A surface made largely of leucine, valine and proline, with arginines along its edge, poses a chemical problem: a binder must cover greasy side chains while accommodating the charges beside them. Here that surface belongs to a methylase involved in ubiquinone/menaquinone biosynthesis, possibly one domain of it.

Target sequence: MTAVLTIEQPAYFDRLAEVEAAHWWSLGMWRLGAHWLDATLRGRQGLAALDVGCGTGQTALRLACRPEIGSVVGLDPSAEALAHARRRHAFPLVRGSALDLPFGKSRFDVITCFDVLQHLPQDGDRRAADELYRVLAPGGVALVRSNAQAWTSASPAVEGGYRLGALVKVFEVSGFTVSHATHANCLPALVQELRGRLVRSGRAGPSSHPSGGGLRIRLPHPWVNRLMGSVATAEAVVAGRLNARLPFGHSTMLLVSRNDER

Starting minibinder: MSDFFDELKDDPRYRRLDRRLDRIEERADKRFDRLEKRAKKRDKKDGKDNIEKITDFYDFLKEFTRYFMAFLFSVLKQLV

Computed backbone of the complex, before any changes:
């Protein structure tokens, strides 16, 4: 029995912040979307951004560091997450739900919404997409990331996971144009899936593999983090700069736009 | 999606790649069988544990290679 292996609720967001800043996955997923934003936001300045589900504020910080962004607001329903984010960041933080955003219409030029939709109640993703559309100004874009459904029959089911086409449809029904869509985290996910099969067969050595609702958040060995970071960066270039749709992975990612005046 | 590979099988170029991989894998299996036999001859009490690790890695490498080549095919056909 060790306290190190147990996730303590009061310290959860502190640990998450440390991991998000340096973990190969977090950096790689950001870089993919960043490439889409580079092309889409080229030549614009002073943009207002919103990070929905900002947690510890890492994505909002990455937005704030972009040259096109003049202001960022972070929104999260967890008072504890916001208290943590407030200790580290100066940008405005608002407590609220993606289901009922506390903003007027057409307020933001850029929205990020990472790993929020999979946690909402039934039909919540549609309602959240409608709210994103409402608060996004005409000509604005939203960068969306969610879990992907299992991509082989041997993979464990992923609660709240999306097929890529289903996520695209959610946003199209809410009125968005989907300019980019891809799976993400392909080759590292493949390694994890194949390694998981070896662990279940009893042949692989011990490994910490998440079971169900238990979440372990820690940085891998520095060499592993660097290697996986290089792979994730290459995948980000393939999808984000070369605009190829990656065929599988643990995540789905979209760039959507609002083109209508209102 | 039932299987990533099912979507690729309609493309004759992928089927050619797939057959080529089958031939490469067959030759690799023969070489691995020889390695396995030599390792068993050298091993005393602890050799079976080493052989299982080598076999596990070989199985991983075969599956990874198959998925990786299919992944490359899928990406490259979009870029060409």
């Amino acid at each position: 029995m060790t306290a190190v292996l147990t996730i303590e609720q009061p310290a959860y967001f502190d640990r998450l912040a440390e991991v998000e800043a340096a973990h190969w996955w977090s950096l790689g997923m950001w870089r993919l979307g960043a490439h889409w934003l580079d092309a889409t936001l080229r030549g614009r300045q002073g943009l207002a951004a919103l990070d929905v589900g900002c947690g510890t504020g890492q994505t909002a910080l990455r937005l704030a560091c972009r040259p096109e962004i003049g202001s960022v607001v972070g929104l999260d329903p967890s008072a504890e997450a916001l208290a943590h984010a407030r200790r580290r960041h100066a940008f405005p933080l608002v407590r609220g739900s993606a289901l009922d955003l506390p903003f007027g219409k057409s307020r933001f030029d850029v929205i990020t919404c990472f790993d929020v939709l999979q946690h909402l109640p039934q039909d919540g993703d549609r309602r959240a997409a409608d709210e994103l559309y409402r608060v996004l100004a005409p000509g604005g874009v939203a960068l969306v990331r969610s879990n992907a459904q299992a991509w082989t029959s041997a993979s464990p089911a992923v609660e709240g996971g999306y097929r890529l086409g289903a996520l695209v449809k959610v946003f199209e029904v809410s009125g968005f144009t989907v300019s980019h869509a891809t799976h993400a985290n392909c080759l590292p996910a493949l390694v994890q899936e194949l390694r998981g099969r070896l662990v279940r067969s009893g042949r692989a050595g011990p490994s910490s593999h998440p079971s169900g609702g238990g979440l372990r958040i820690r940085l891998p060995h520095p060499w592993v983090n660097r290697l996986m970071g290089s792979v994730a960066t290459a995948e980000a270039v393939v999808a984000g700069r070369l605009n190829a749709r990656l065929p599988f992975g643990h995540s789905t990612m979209l760039l959507v736009s609002r083109n209508d005046e209102r | 999606m039932s299987d990533f590979f099912d979507e690729l099988k309609d493309d004759p170029r992928y089927r050619r790649l797939d057959r080529r991989l089958d031939r490469i894998e067959e030759r690799a299996d023969k070489r691995f069988d020889r390695l396995e036999k030599r390792a068993k001859k050298r091993d005393k009490k602890d050799g079976k544990d080493n052989i299982e690790k080598i076999t596990d890695f070989y199985d991983f490498l075969k599956e990874f290679t198959r998925y990786f080549m299919a992944f490359l095919f899928s990406v490259l056909k979009q870029l060409v």

All structures and binding effects described here are computed predictions, and none is measured. Residues numbered up to 80 are the binder's, and higher numbers are the target's.

The binder initially docks mainly through helix 3. F60, F64, Y67 and F68 lie along the target's helical stretch from L187 to L198, while F71 and Q78 reach the loop spanning A244 to F248. D56 and E63 pair with R203 and R197. Each mutant is built on, and compared with, the best design so far, the incumbent.

F64->Y/Y67->F is a poorer predicted binder than the start. Position 64 loses V191 and L194, keeping only L190, while position 67 trades W151 for F248, and F57 picks up L194. The new hydroxyl at 64 may be unwelcome among aliphatic side chains, though either edit could be responsible.

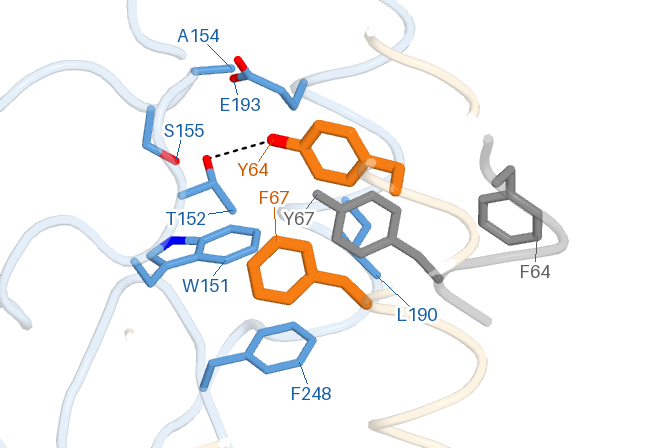
F64->Y/Y67->F near target W151, T152, L190 and F248, with old side chains gray, new ones orange and target residues blue. In every panel, a dashed line is a polar contact in that particular model; the discussion ignores those that don't recur across predictions.

S2->D/F71->I is far superior by the score and becomes the incumbent. Position 2, in helix 1, makes no steady contact either way. I71 keeps C186, P247 and F248 but gives up L187 and L246. Y67 leaves T152 for L194 and a hydrogen bond to R197, V75 gains V238, and S74 loses P247. A smaller side chain at 71 may let the helix settle differently, but its effect is not isolated.

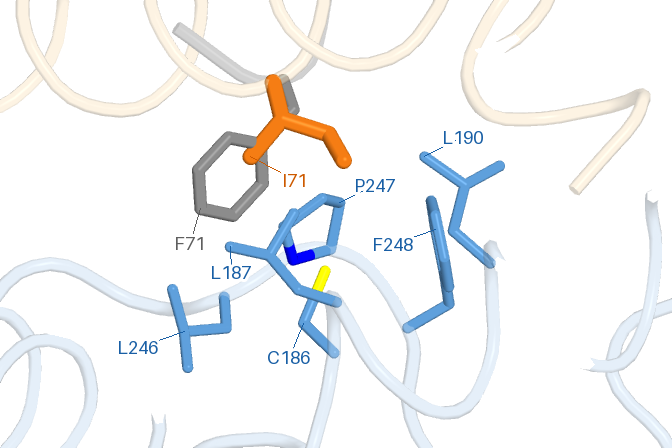
F71->I beside target C186, P247 and F248.

With D56->E/E63->K, the design is a poorer predicted binder. Both salt bridges disappear: E56 only grazes R203, and K63 still lies against L194 but brings a positive charge near R197. Lost charge pairing is the likely cost.

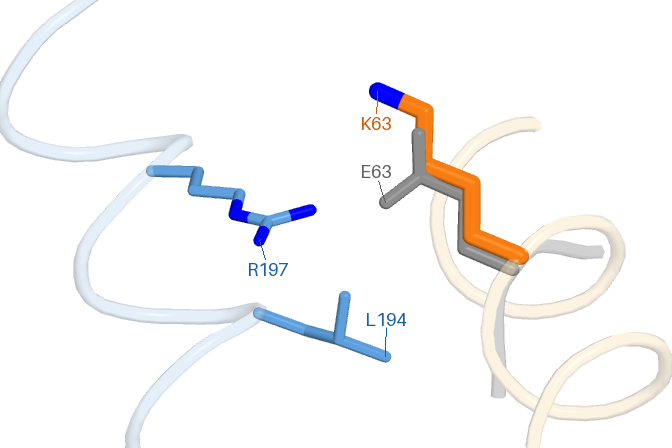
E63->K beside target L194 and R197.

D56->E/E63->K/F68->I is far inferior by the score. The same bridges are missing, and F60 also loses V191, although I68 adds L190 to its L187 contact and D3 pairs with R163. Only F68->I distinguishes this mutant from the previous one, suggesting that, in this background, the ring fits better than a branched chain.

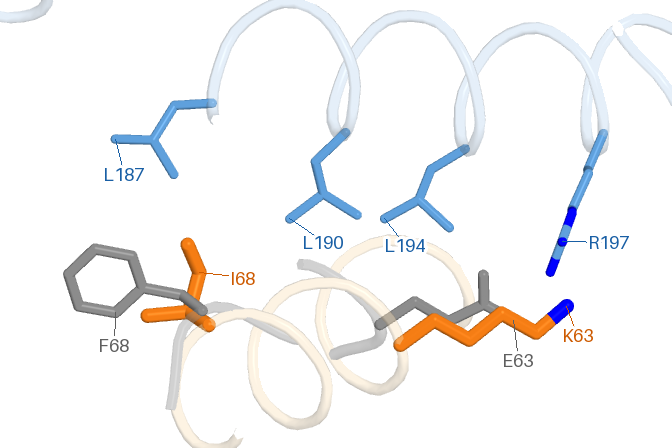
F68->I and E63->K with target L187, L190, L194 and R197.

F60->Y/F68->Y gives a much poorer predicted binder. Y68 retains L187 and Y60 retains L194, but both Y60 and the unedited F64 lose V191. Each edit adds a hydroxyl to a ring facing hydrocarbon, where shedding water probably goes uncompensated.

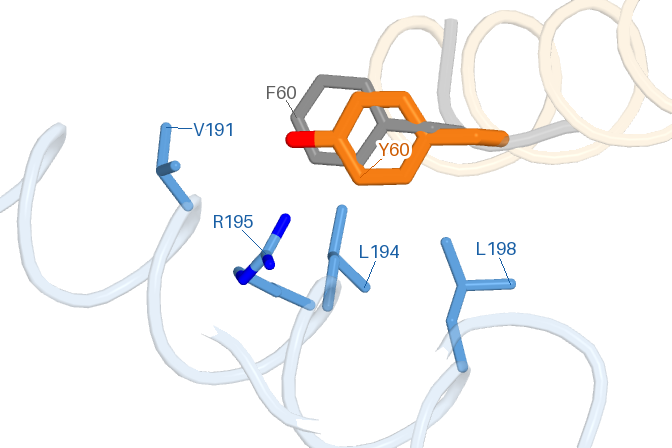
F60->Y near target V191, L194, R195 and L198.

By the score, D59->I/S74->Y/V80->A is superior, and all three edits are kept. I59 replaces a salt bridge to R203 with packing against L198 and R203, whose side chain has a greasy stem. Y74 reaches P247, which serine no longer touched, while terminal position 80 stays clear of the target. F60 gains R195 and Y67 touches W151. Wider nonpolar coverage plausibly outweighs the lost bridge.

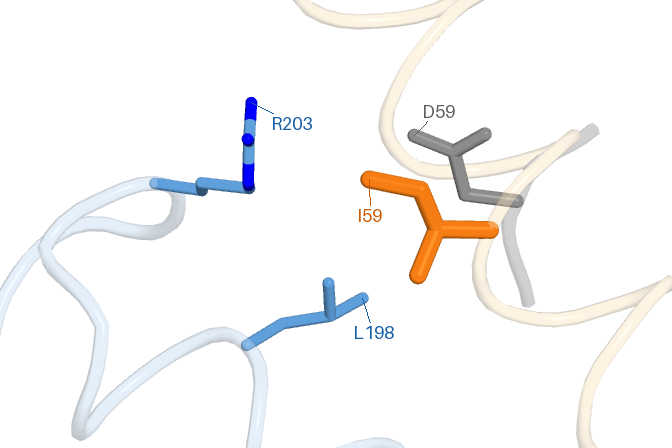
D59->I beside target L198 and R203.

The mutant M1->D/I71->W is inferior by the score. At the N terminus, packing on R163 gives way to a glancing contact with S153. W71 touches the same residues as isoleucine, yet V75 loses V238 and L79 loses A244. The bulky indole may lift the end of helix 3, though the lost methionine could also matter.

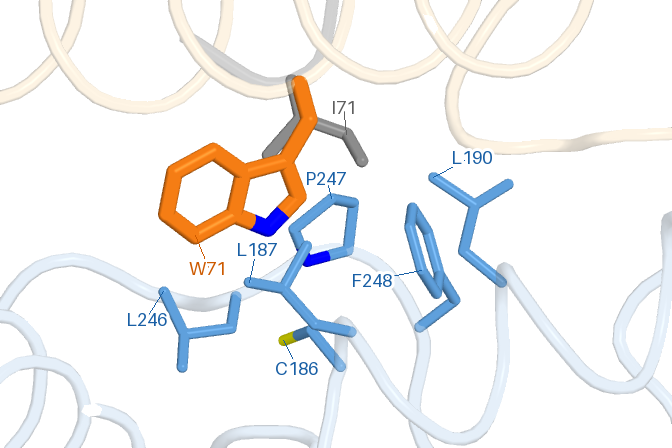
I71->W beside target C186, P247 and F248.

E63->R/I71->E/Q78->E is a far poorer predicted binder. No reliable docking emerges, so new contacts cannot be assigned. The incumbent's geometry suggests three liabilities: arginine facing R197, a carboxylate in the nonpolar site at C186, P247 and F248, and loss of the amide that hydrogen-bonds to the R245 backbone.

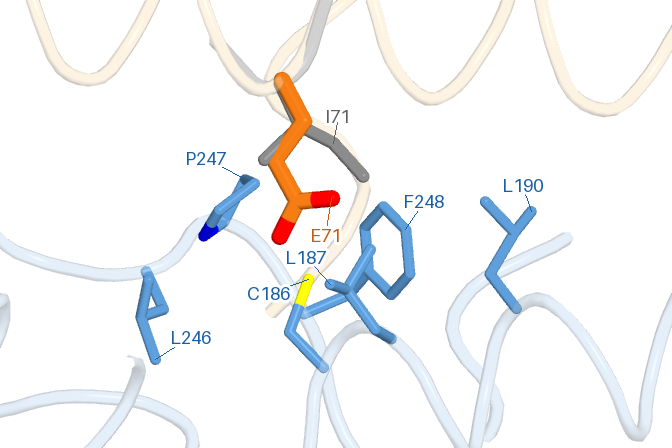
I71->E, laid onto the incumbent's pose, near target C186, P247 and F248.

F5->L/E36->K is a better predicted binder and takes over as incumbent. Neither position, in helices 1 and 2 respectively, touches the target steadily before or after. M1 gains L190, E193 and F248, while Y67 loses W151. An indirect shift of the N terminus is possible, but the contacts do not reveal how either edit would cause it.

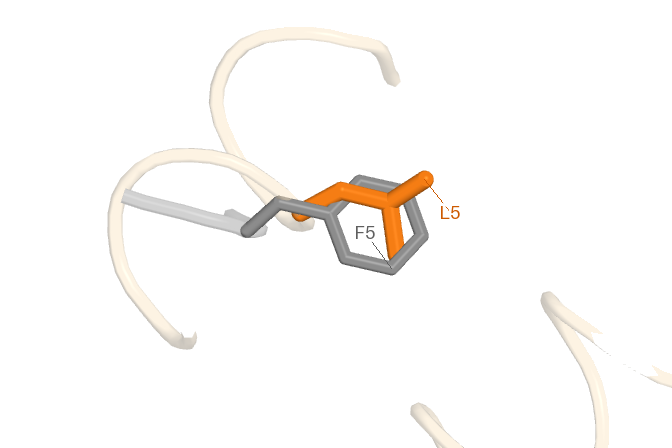
F5->L, with no target residue close enough to draw.

The score rates F64->H/L79->M far inferior. H64 holds L190 and L194 but loses V191, and M79 holds L242 but loses A244. D56 and I59 both let go of R203. As with tyrosine, a more polar ring at 64 appears ill suited to this patch, although the methionine may share the cost.

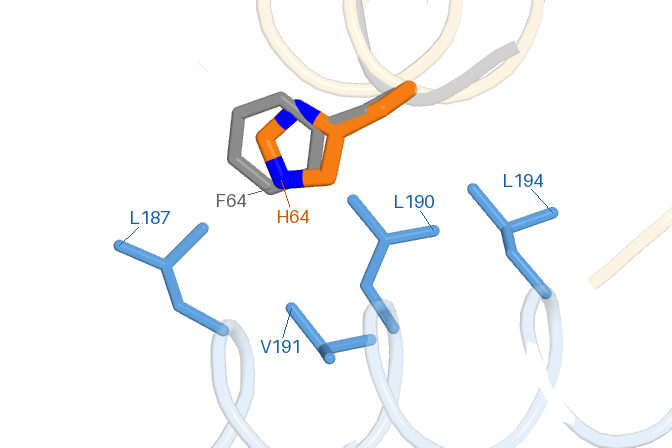
F64->H among target L187, L190, V191 and L194.

I59->M/F60->A/E63->Y makes a much poorer predicted binder. M59 has no lasting contact, A60 merely brushes L194 where phenylalanine covered V191, L194 and R195, and Y63 keeps L194 without the R197 bridge. M1 also loses L190 and E193, and a bridge that D2 has by now formed with R197 breaks. Packing and charge pairing are stripped together, so their shares are unknown.

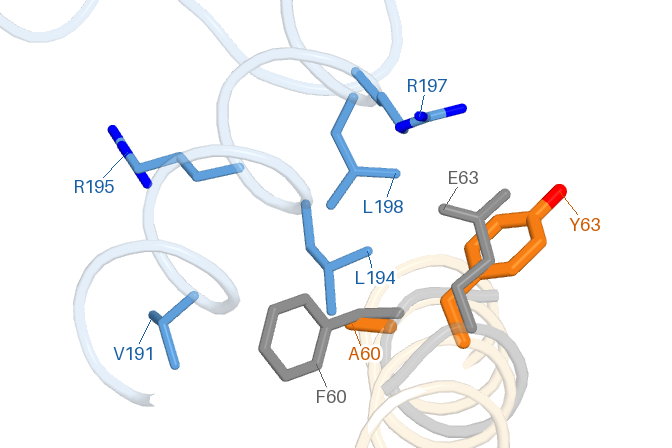
F60->A and E63->Y near target V191, L194, R195 and R197.

K40->E/K53->E is about level by the score, and the incumbent stays. These positions, in helices 2 and 3, have no steady target contact with either charge, which probably explains the indifference.

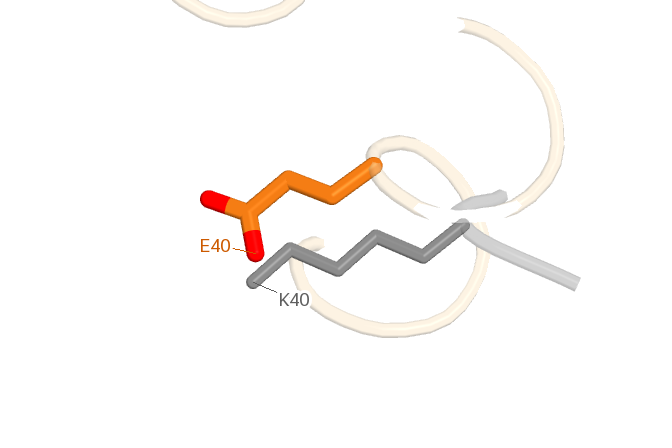
K40->E, with no target residue within drawing range.

For I51->V/L76->A, predicted binding is essentially unchanged, and the edits are not retained. Both shorten helix 3 side chains that make no persistent target contact, so little interface seems to be at stake.

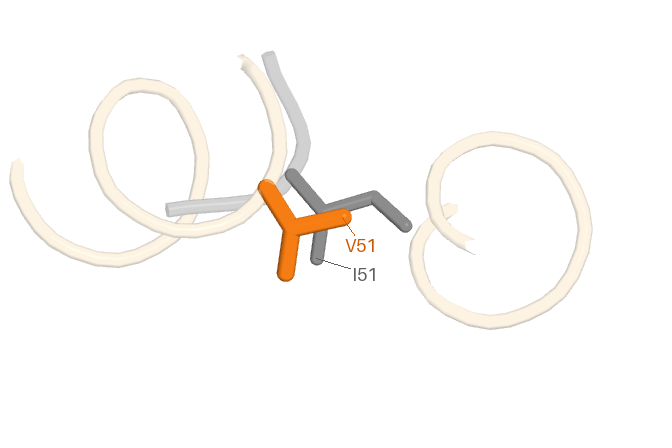
I51->V, with no target residue near enough to show.

Y67->Q/V75->L is far inferior by the score. Q67 still meets L190 but loses the hydrogen bond to R197, while L75 adds L246 to V238. The D2 bridge to R197 and the M1 contact with E193 also vanish. Tyrosine may organize this corner of the interface, though crowding by leucine cannot be excluded.

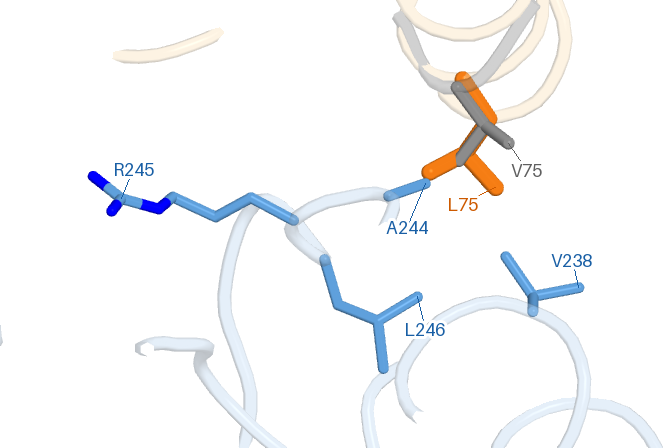
V75->L near target V238, A244, R245 and L246.

The best design overall carries S2->D/F5->L/E36->K/D59->I/F71->I/S74->Y/V80->A. It is a far better predicted binder than the start, with a confidently modelled interface.

Final sequence: MDDFLDELKDDPRYRRLDRRLDRIEERADKRFDRLKKRAKKRDKKDGKDNIEKITDFYIFLKEFTRYFMAILFYVLKQLA

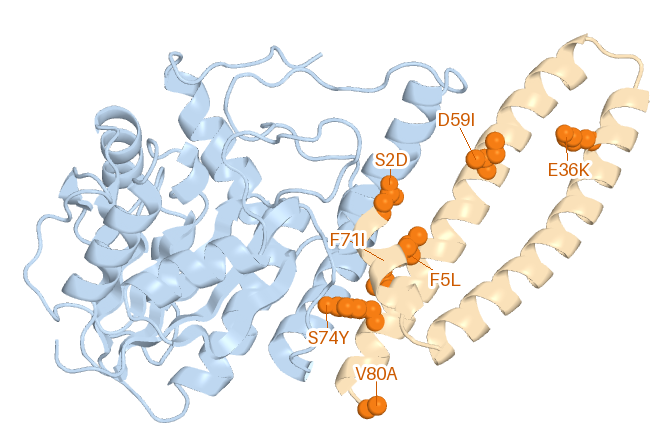
The final complex, with the target pale blue, the binder pale orange and side chains differing from the start as orange spheres.

For this target, the predictions favor a continuous nonpolar face on helix 3, although most evidence comes from combined edits. Phenylalanines at 60, 64 and 68 cover L187, L190, V191 and L194. Isoleucine at 59 meets L198 and R203, and a compact hydrophobe at 71 fits against C186, P247 and F248. Y74, V75 and L79 extend the coverage to P247, V238 and L242, with M1 and F4 closing in on F248.

At the edge, the predictions favor acids at 2 and 63 and tyrosine at 67 around R197, aspartate at 56 beside R203, and glutamine at 78 for the R245 backbone. They disfavor polar rings in place of the central phenylalanines, shrinking 60 or 68, bulk or charge at 71, and positive charge at 63.